Antibody Fv variants against a Paracoccus C-type lysozyme inhibitor domain-containing protein

The target, a C-type lysozyme inhibitor domain-containing protein from Paracoccus: MRIALPALLLCLPAMAAHAESKTFTRTYACPNDMAFQAAFINAGDESFAVVTSDGHLVPLTIAVSGSGARYVSADGAVELWTKGPAATLGVRGENGDVMQTEECREMEPGTLPG

The starting Fv, with its heavy (H:) and light (L:) chains each numbered sequentially: VH: QVQLQESGPGLVKPSETLSLTCTVSNFPLLGISVHWVRQAPGKGLEWLGVITSSGKPTYNTPFTSRLTISVDTSKNQFSLKLSSVTAADTAVYYCARAFSMPLWHWGQGTLVTVSS VL: EIVLTQSPDFQSVTPKEKVTITCRASQSVSNRLHWYQQKPDQSPKLLIKHASTLASGIPSRFSGSGSGTDFTLTINSLEAEDAATYYCQQDKKYPWTFGQGTKLEIK

Folding the sequences together gives this model.
Amino acid sequence: MRIALPALLLCLPAMAAHAESKTFTRTYACPNDMAFQAAFINAGDESFAVVTSDGHLVPLTIAVSGSGARYVSADGAVELWTKGPAATLGVRGENGDVMQTEECREMEPGTLPG
Amino acid sequence: QVQLQESGPGLVKPSETLSLTCTVSNFPLLGISVHWVRQAPGKGLEWLGVITSSGKPTYNTPFTSRLTISVDTSKNQFSLKLSSVTAADTAVYYCARAFSMPLWHWGQGTLVTVSS
Amino acid sequence: EIVLTQSPDFQSVTPKEKVTITCRASQSVSNRLHWYQQKPDQSPKLLIKHASTLASGIPSRFSGSGSGTDFTLTINSLEAEDAATYYCQQDKKYPWTFGQGTKLEIK
Repeated sequence: MRIALPALLLCLPAMAAHAESKTFTRTYACPNDMAFQAAFINAGDESFAVVTSDGHLVPLTIAVSGSGARYVSADGAVELWTKGPAATLGVRGENGDVMQTEECREMEPGTLPG
Repeated sequence: QVQLQESGPGLVKPSETLSLTCTVSNFPLLGISVHWVRQAPGKGLEWLGVITSSGKPTYNTPFTSRLTISVDTSKNQFSLKLSSVTAADTAVYYCARAFSMPLWHWGQGTLVTVSS
Repeated sequence: EIVLTQSPDFQSVTPKEKVTITCRASQSVSNRLHWYQQKPDQSPKLLIKHASTLASGIPSRFSGSGSGTDFTLTINSLEAEDAATYYCQQDKKYPWTFGQGTKLEIK
């Protein structure tokens, strides 16, 4: 029994194999020649995104949403909503005003924003 | 609170170059584009062009040979140069901010008079 | 180039009346038609985006309708402060274009 018991927590390695990290990148085209890229990082119960434009990187953390996925920057100034191939990017001013895109759509693989 | 502010000389001589700067604030530059629009006294709005946050400009057709729009993102500054001006270029010049679309915010405008 | 033609060019109106301004596009712009208000000596201000959506802080007496080529801006009980010039604008295609404007004055 001694040996089979330790089987030792063989379940532990299987649970560690639940390493749920998945990373991927999407490029979104928005109306009027706007585009941006986002990298998505899913690690267990934690989910993040990084939005890029003009060499700036804005890290975002997943937040509560009623539909799709919602990601918000630490200062609340940048918000990304995704649902299927669609995304909406929003920015919040210091005075609390919001601008947001119309629906942006995932570009074909291998296409880069301008 | 001023979010876009045009600046530059109010008087420009014929044949010279009109040069303006728009300083933007209140929002991050991520995904921002700046449009230039002018309005001759008593006239309507005329779209001149746009520059994206990546520095890619698009110009209205009549201006392609005279107009240069540029950006310095380190200073939050967008610039317009219009060469070879005439009295027909006398106008209030606006910068306006888009996030994709439409033109969400406009500067106060600056009058540029082209006169000897 | 997409030409936007507004009607009327000018209207003198009585307070509390309903005002209708039209904008016709030379080709379809779907819902990519926006309205701006410009008061004397001021910059334009976004009123209506995407044909029918009120911009933040705009009074509910303003409304917009239409799609494709025919669009309408409505003021459902004119206030004295609404005296201004109104412009439609499309962003379906470059170059972006404005209507010629409609000036409203109070009687």

Every structure and every change in binding described here is predicted, not measured.

1. Consider L:K92L + L:K93N. Relative to the starting Fv, predicted affinity is raised, and this variant becomes the working design. Neither CDR-L3 position makes a lasting contact with the target, before or after. The pair removes two positive charges, but the contacts do not explain the gain, and neither edit can be credited alone.

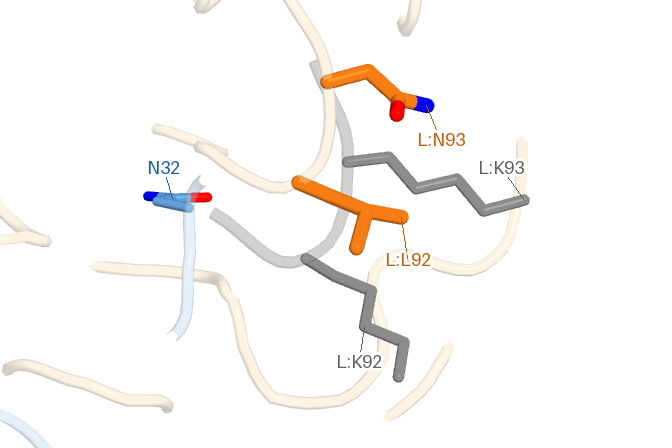
L:K92L + L:K93N and target Asn32, with old side chains in gray, new ones in orange and the target residue in blue. Each close-up shows one of several predicted models, with close polar atoms joined by dashes; the discussion ignores those that don't recur across predictions.

2. The H:F27P variant's predicted affinity sinks far below that of the working design. In CDR-H1, H:Phe27 lies against target Val91, Arg92, Gly93, Asp97, Val98 and Met99, whereas the variant cannot be placed reliably on the target. Proline presumably fails to cover this broad strand surface as an aromatic ring does, and it may also distort the loop. Phenylalanine stays.

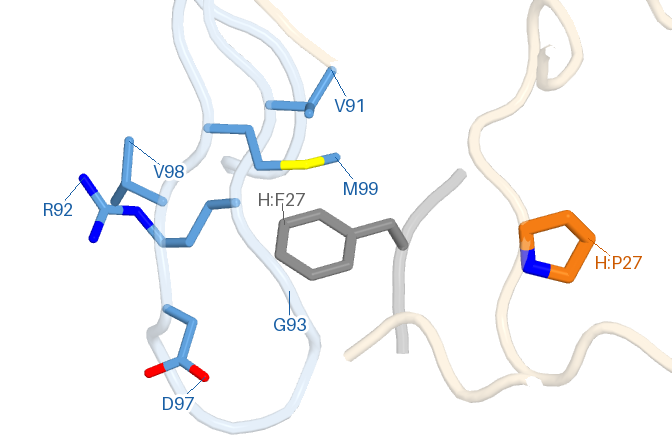
H:F27P laid onto the earlier design's pose, with target Val91 to Gly93 and Asp97 to Met99.

3. For H:G31L + H:T52V, we would expect binding to be much weaker than the working design's. H:Gly31 in CDR-H1 only grazes target Met34 and Ser53, and H:Thr52 in CDR-H2 just reaches target Asp54. With both replaced, no dependable complex emerges. This round cannot divide the blame between added bulk and a lost hydroxyl, and both edits are dropped.

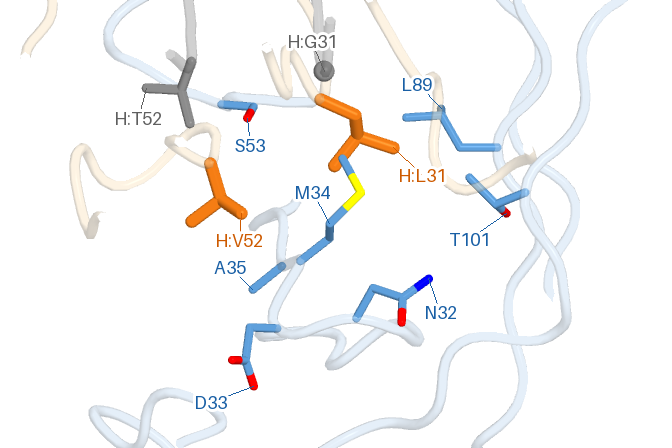
H:G31L + H:T52V, with target Asn32 to Ala35, Ser53, Leu89 and Thr101.

4. Under H:S53G, computed affinity goes down sharply. H:Ser53 in CDR-H2 hydrogen-bonds to target His56, while the glycine variant's position on the target is uncertain. Loss of the hydroxyl and a more flexible backbone are both plausible causes. Serine is retained.

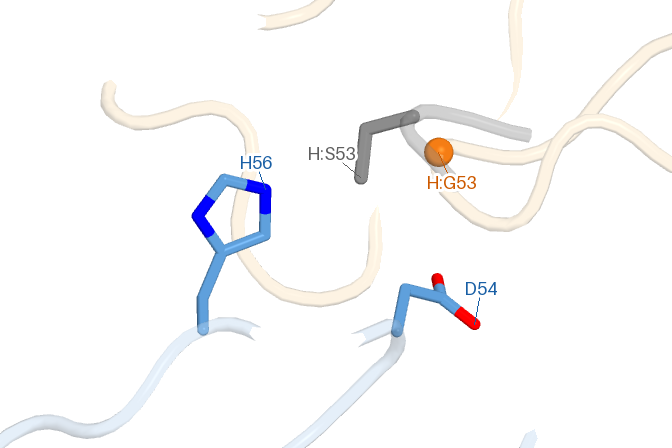
H:S53G, with target Asp54 and His56.

5. H:N26D + H:F99H is predicted to leave the Fv a far weaker binder. H:Asn26 in CDR-H1 forms a network of hydrogen bonds with target Glu94 and Asn95. H:Phe99 in CDR-H3 rests on a largely nonpolar patch of target Met34, Leu89, Val91 and Met99, also reaching Gln100 and Thr101. The variant has no well-defined binding mode. Aspartate could be repelled by target Glu94, and histidine may be too polar for the patch, but the effects are not separated. Neither edit is kept.

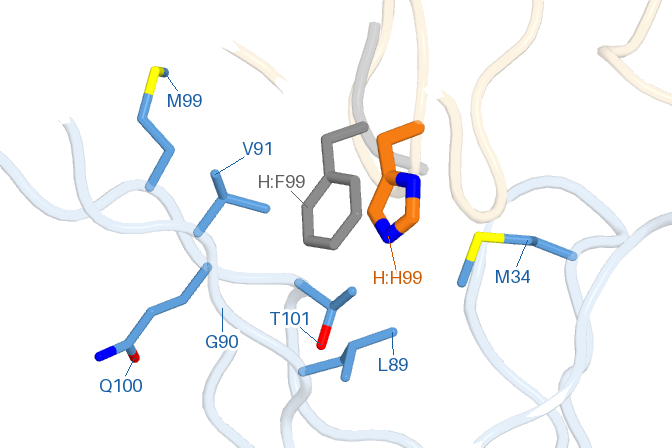
H:F99H, with target Met34, Leu89 to Val91 and Met99 to Thr101.

6. The modelled interaction between the target and the H:L29N variant suffers badly. H:Leu29 in CDR-H1 leans on target His56, and with asparagine there the complex becomes uncertain. A polar amide is probably a poor substitute, either against the histidine ring or in supporting the loop. Leucine remains.

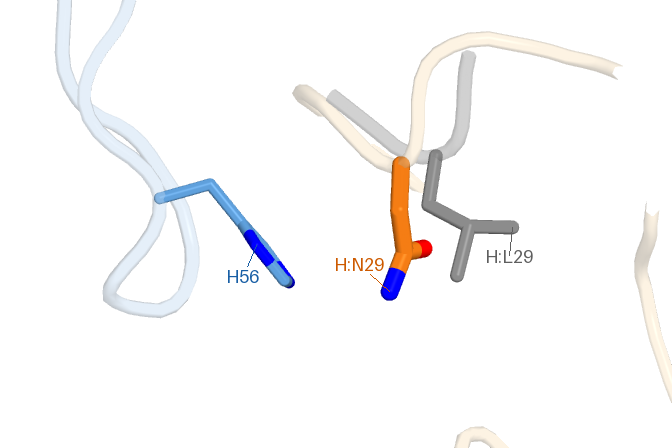
H:L29N, with target His56.

7. Consider H:G31L alone. Relative to the working design, predicted affinity is greatly lowered. Glycine's faint contact with target Met34 and Ser53 again gives way to an unreliable placement, suggesting that there is no room for leucine or that the loop needs glycine's backbone freedom. The edit is rejected. It could by itself account for round 3, which leaves the effect of H:T52V unknown.

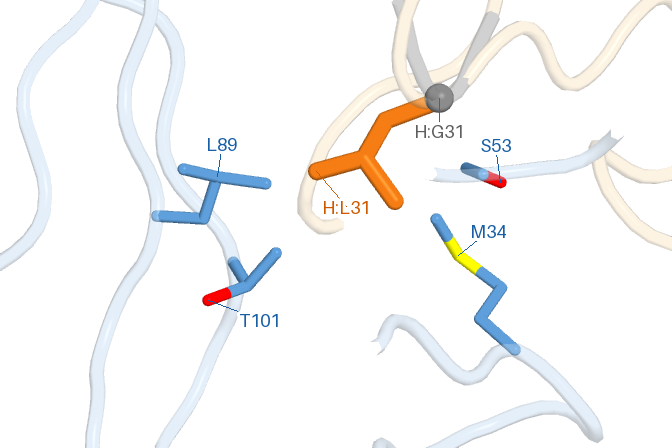
H:G31L, with target Met34, Ser53, Leu89 and Thr101.

8. The H:S54M + H:M101D variant's computed affinity falls far below the working design's. H:Ser54 in CDR-H2 sits against target Asp54, and H:Met101 in CDR-H3 against target Pro31 and Asn32. No convincing complex survives the change. Methionine may suit the acidic neighbor poorly, or aspartate may be costly to bury against proline. Both edits are set aside, their separate effects unresolved.

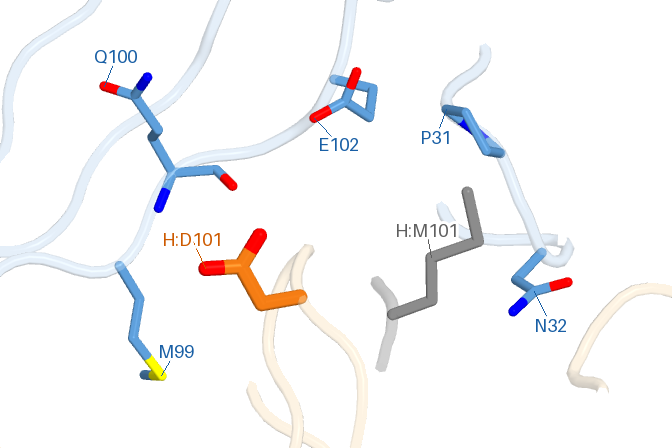
H:M101D laid onto the earlier design's pose, with target Pro31, Asn32, Met99, Gln100 and Glu102.

9. For H:T52R, we would expect binding to be stronger than the working design's. Where threonine merely brushes target Asp54, arginine forms a salt bridge with it, lies against target Met34 and hydrogen-bonds to the backbone of target Asp33. Its reach and positive charge appear to suit these loops, outweighing a lost hydrogen bond between L:Arg32 and target Asn32. The edit joins the working design.

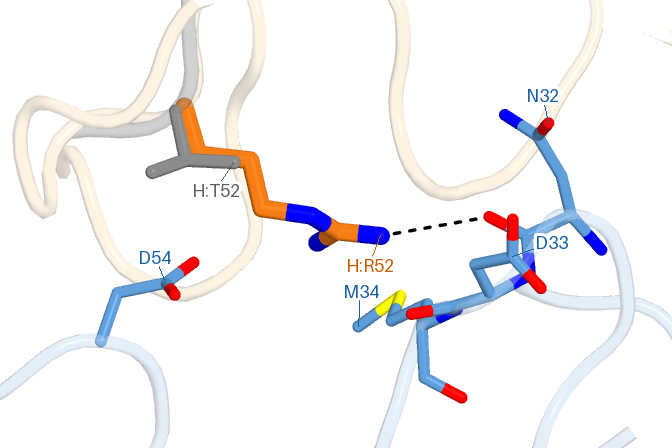
H:T52R, with target Asn32, Asp33, Met34 and Asp54.

10. Under H:N26G + H:W104D, predicted affinity goes down. Of asparagine's contacts, H:Gly26 keeps only the main-chain hydrogen bond with target Glu94. In CDR-H3, H:Trp104 presses on target Met99, which aspartate scarcely reaches. H:Phe27 also loses contact with target Val91, Arg92 and Gly93. New contacts from H:Gln1, H:Val2 and H:Ile32 to target Glu94, Asp97 and Met99, respectively, apparently do not compensate. The pair is discarded.

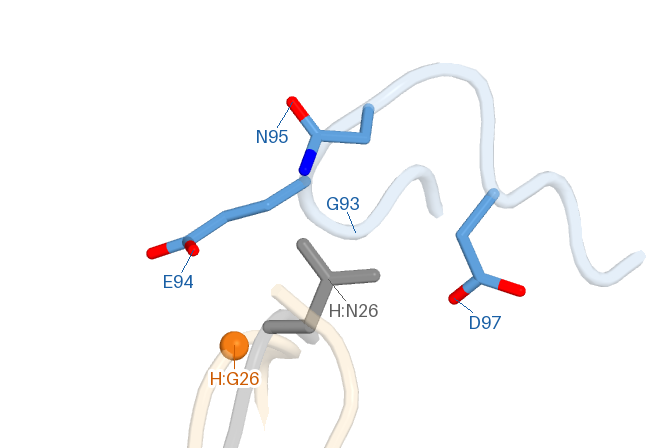
H:N26G, with target Gly93, Glu94, Asn95 and Asp97.

11. H:W104D alone is expected to leave the Fv a much weaker binder. The indole that covers target Met99 is gone, and the Fv finds no settled position. A small charged group seems ill matched to methionine, so tryptophan stays. The contacts do not explain why the loss is milder alongside H:N26G.

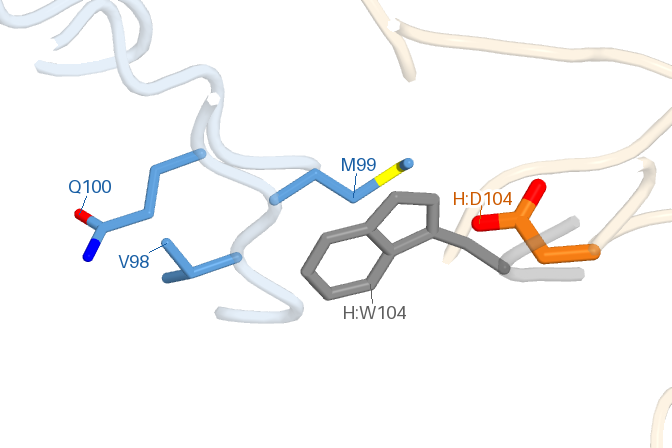
H:W104D, with target Val98, Met99 and Gln100.

12. The predicted interaction between the target and the H:S54F + H:S100N variant suffers severely. In the working design, H:Ser54 hydrogen-bonds to target Asp54. H:Ser100 in CDR-H3 hydrogen-bonds to the backbone of target Pro31 and, through its own backbone, to target Asn32, while touching target Met34. The variant yields no trustworthy complex. Larger side chains could disrupt either set of close polar contacts, and both serines are kept.

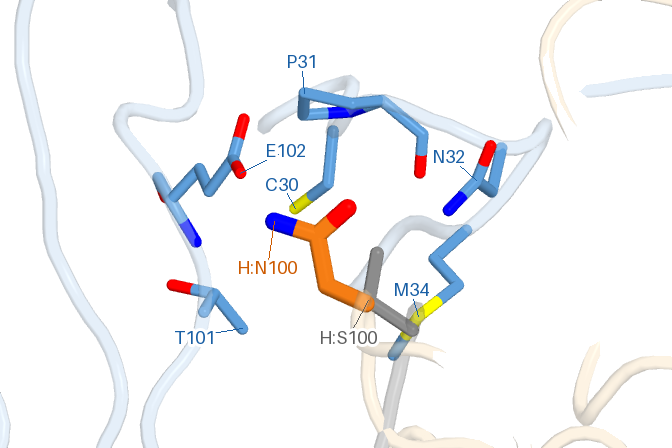
H:S100N, with target Cys30, Pro31, Asn32, Met34, Thr101 and Glu102.

13. Consider H:W104S. Relative to the working design, computed affinity is steeply lowered. Without tryptophan against target Met99, the binding mode is again undefined. Because serine is neutral, the missing nonpolar bulk is a likelier common cause than charge. The edit is not adopted.

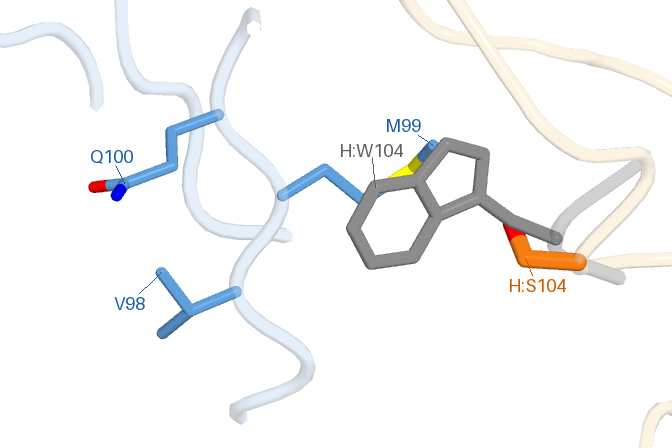
H:W104S, with target Val98, Met99 and Gln100.

14. The H:W104E variant's affinity is predicted to sink far below the working design's. Glutamate is longer than aspartate, yet it too gives no reliable placement. Length alone seems unable to replace a broad ring face on target Met99, and the working design is unchanged.

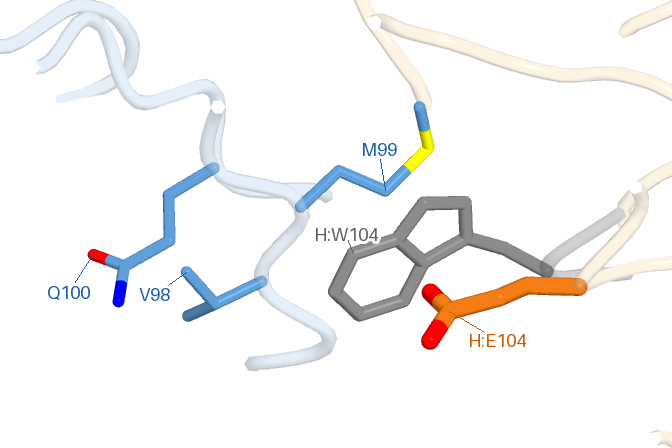
H:W104E, with target Val98, Met99 and Gln100.

15. For H:N26S, we would expect binding to be weaker than the working design's. Like glycine, serine preserves the bond between its main chain and that of target Glu94. It loses asparagine's other hydrogen bonds to target Glu94 and Asn95, along with the packing against target Gly93 and Asn95. The amide probably supplies reach and bonding groups that a hydroxyl cannot, so asparagine stays.

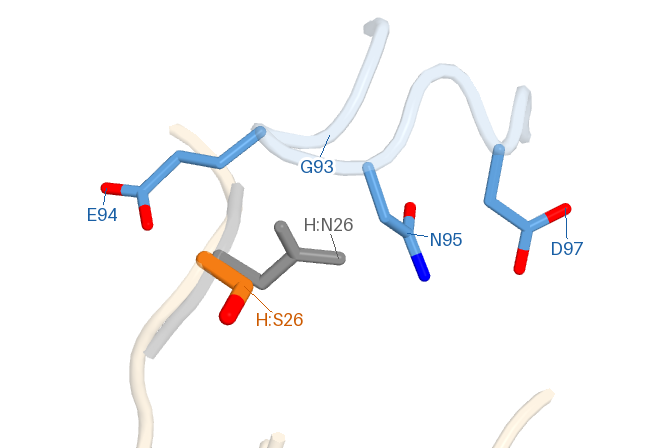
H:N26S, with target Gly93, Glu94, Asn95 and Asp97.

16. Under H:M101T, predicted affinity goes up. Methionine touches target Pro31 and Asn32, while threonine touches only Pro31; elsewhere, H:Gln1 gains a hydrogen bond to target Asn95. A shorter, less flexible side chain may be easier to fix in place, but the local contacts do not themselves explain the gain. The edit is kept.

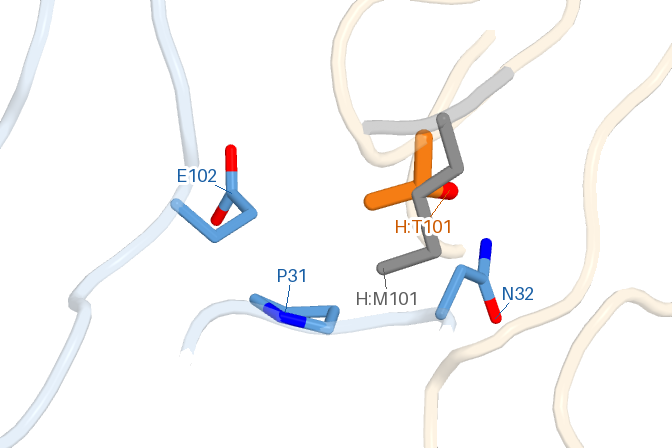
H:M101T, with target Pro31, Asn32 and Glu102.

The best design overall carries L:K92L + L:K93N + H:T52R + H:M101T and is predicted to bind far better than the starting Fv: VH: QVQLQESGPGLVKPSETLSLTCTVSNFPLLGISVHWVRQAPGKGLEWLGVIRSSGKPTYNTPFTSRLTISVDTSKNQFSLKLSSVTAADTAVYYCARAFSTPLWHWGQGTLVTVSS VL: EIVLTQSPDFQSVTPKEKVTITCRASQSVSNRLHWYQQKPDQSPKLLIKHASTLASGIPSRFSGSGSGTDFTLTINSLEAEDAATYYCQQDLNYPWTFGQGTKLEIK

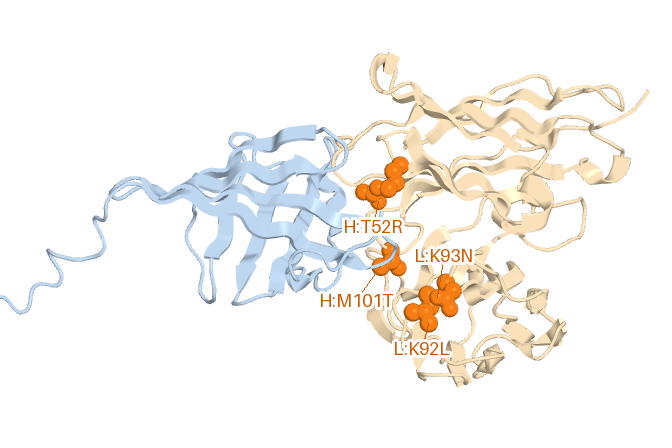
The whole final complex, with the target in pale blue, the binder in pale orange and side chains that differ from the start as orange spheres.

The predictions favor an interface carried mainly by the heavy chain, with large nonpolar side chains on the target's strands. H:Phe27, H:Phe99 and H:Trp104 all meet target Met99, although H:Phe99 is never varied alone. H:Leu29 covers target His56, and the unedited H:Leu30 lies against target Val51, Val58 and Val78.

Around this core, they favor well-matched polar groups: H:Asn26 for target Glu94 and Asn95, H:Arg52 for target Asp54, and H:Ser53 for target His56. Threonine is preferred to methionine at H:101, beside target Pro31. Support for the small H:Ser54 and H:Ser100, and for the uncharged L:Leu92 and L:Asn93, comes only from paired edits.

The predictions disfavor proline at H:27, asparagine at H:29, leucine's bulk at H:31, shortened side chains at H:26 or H:53, and small polar or acidic residues at H:104.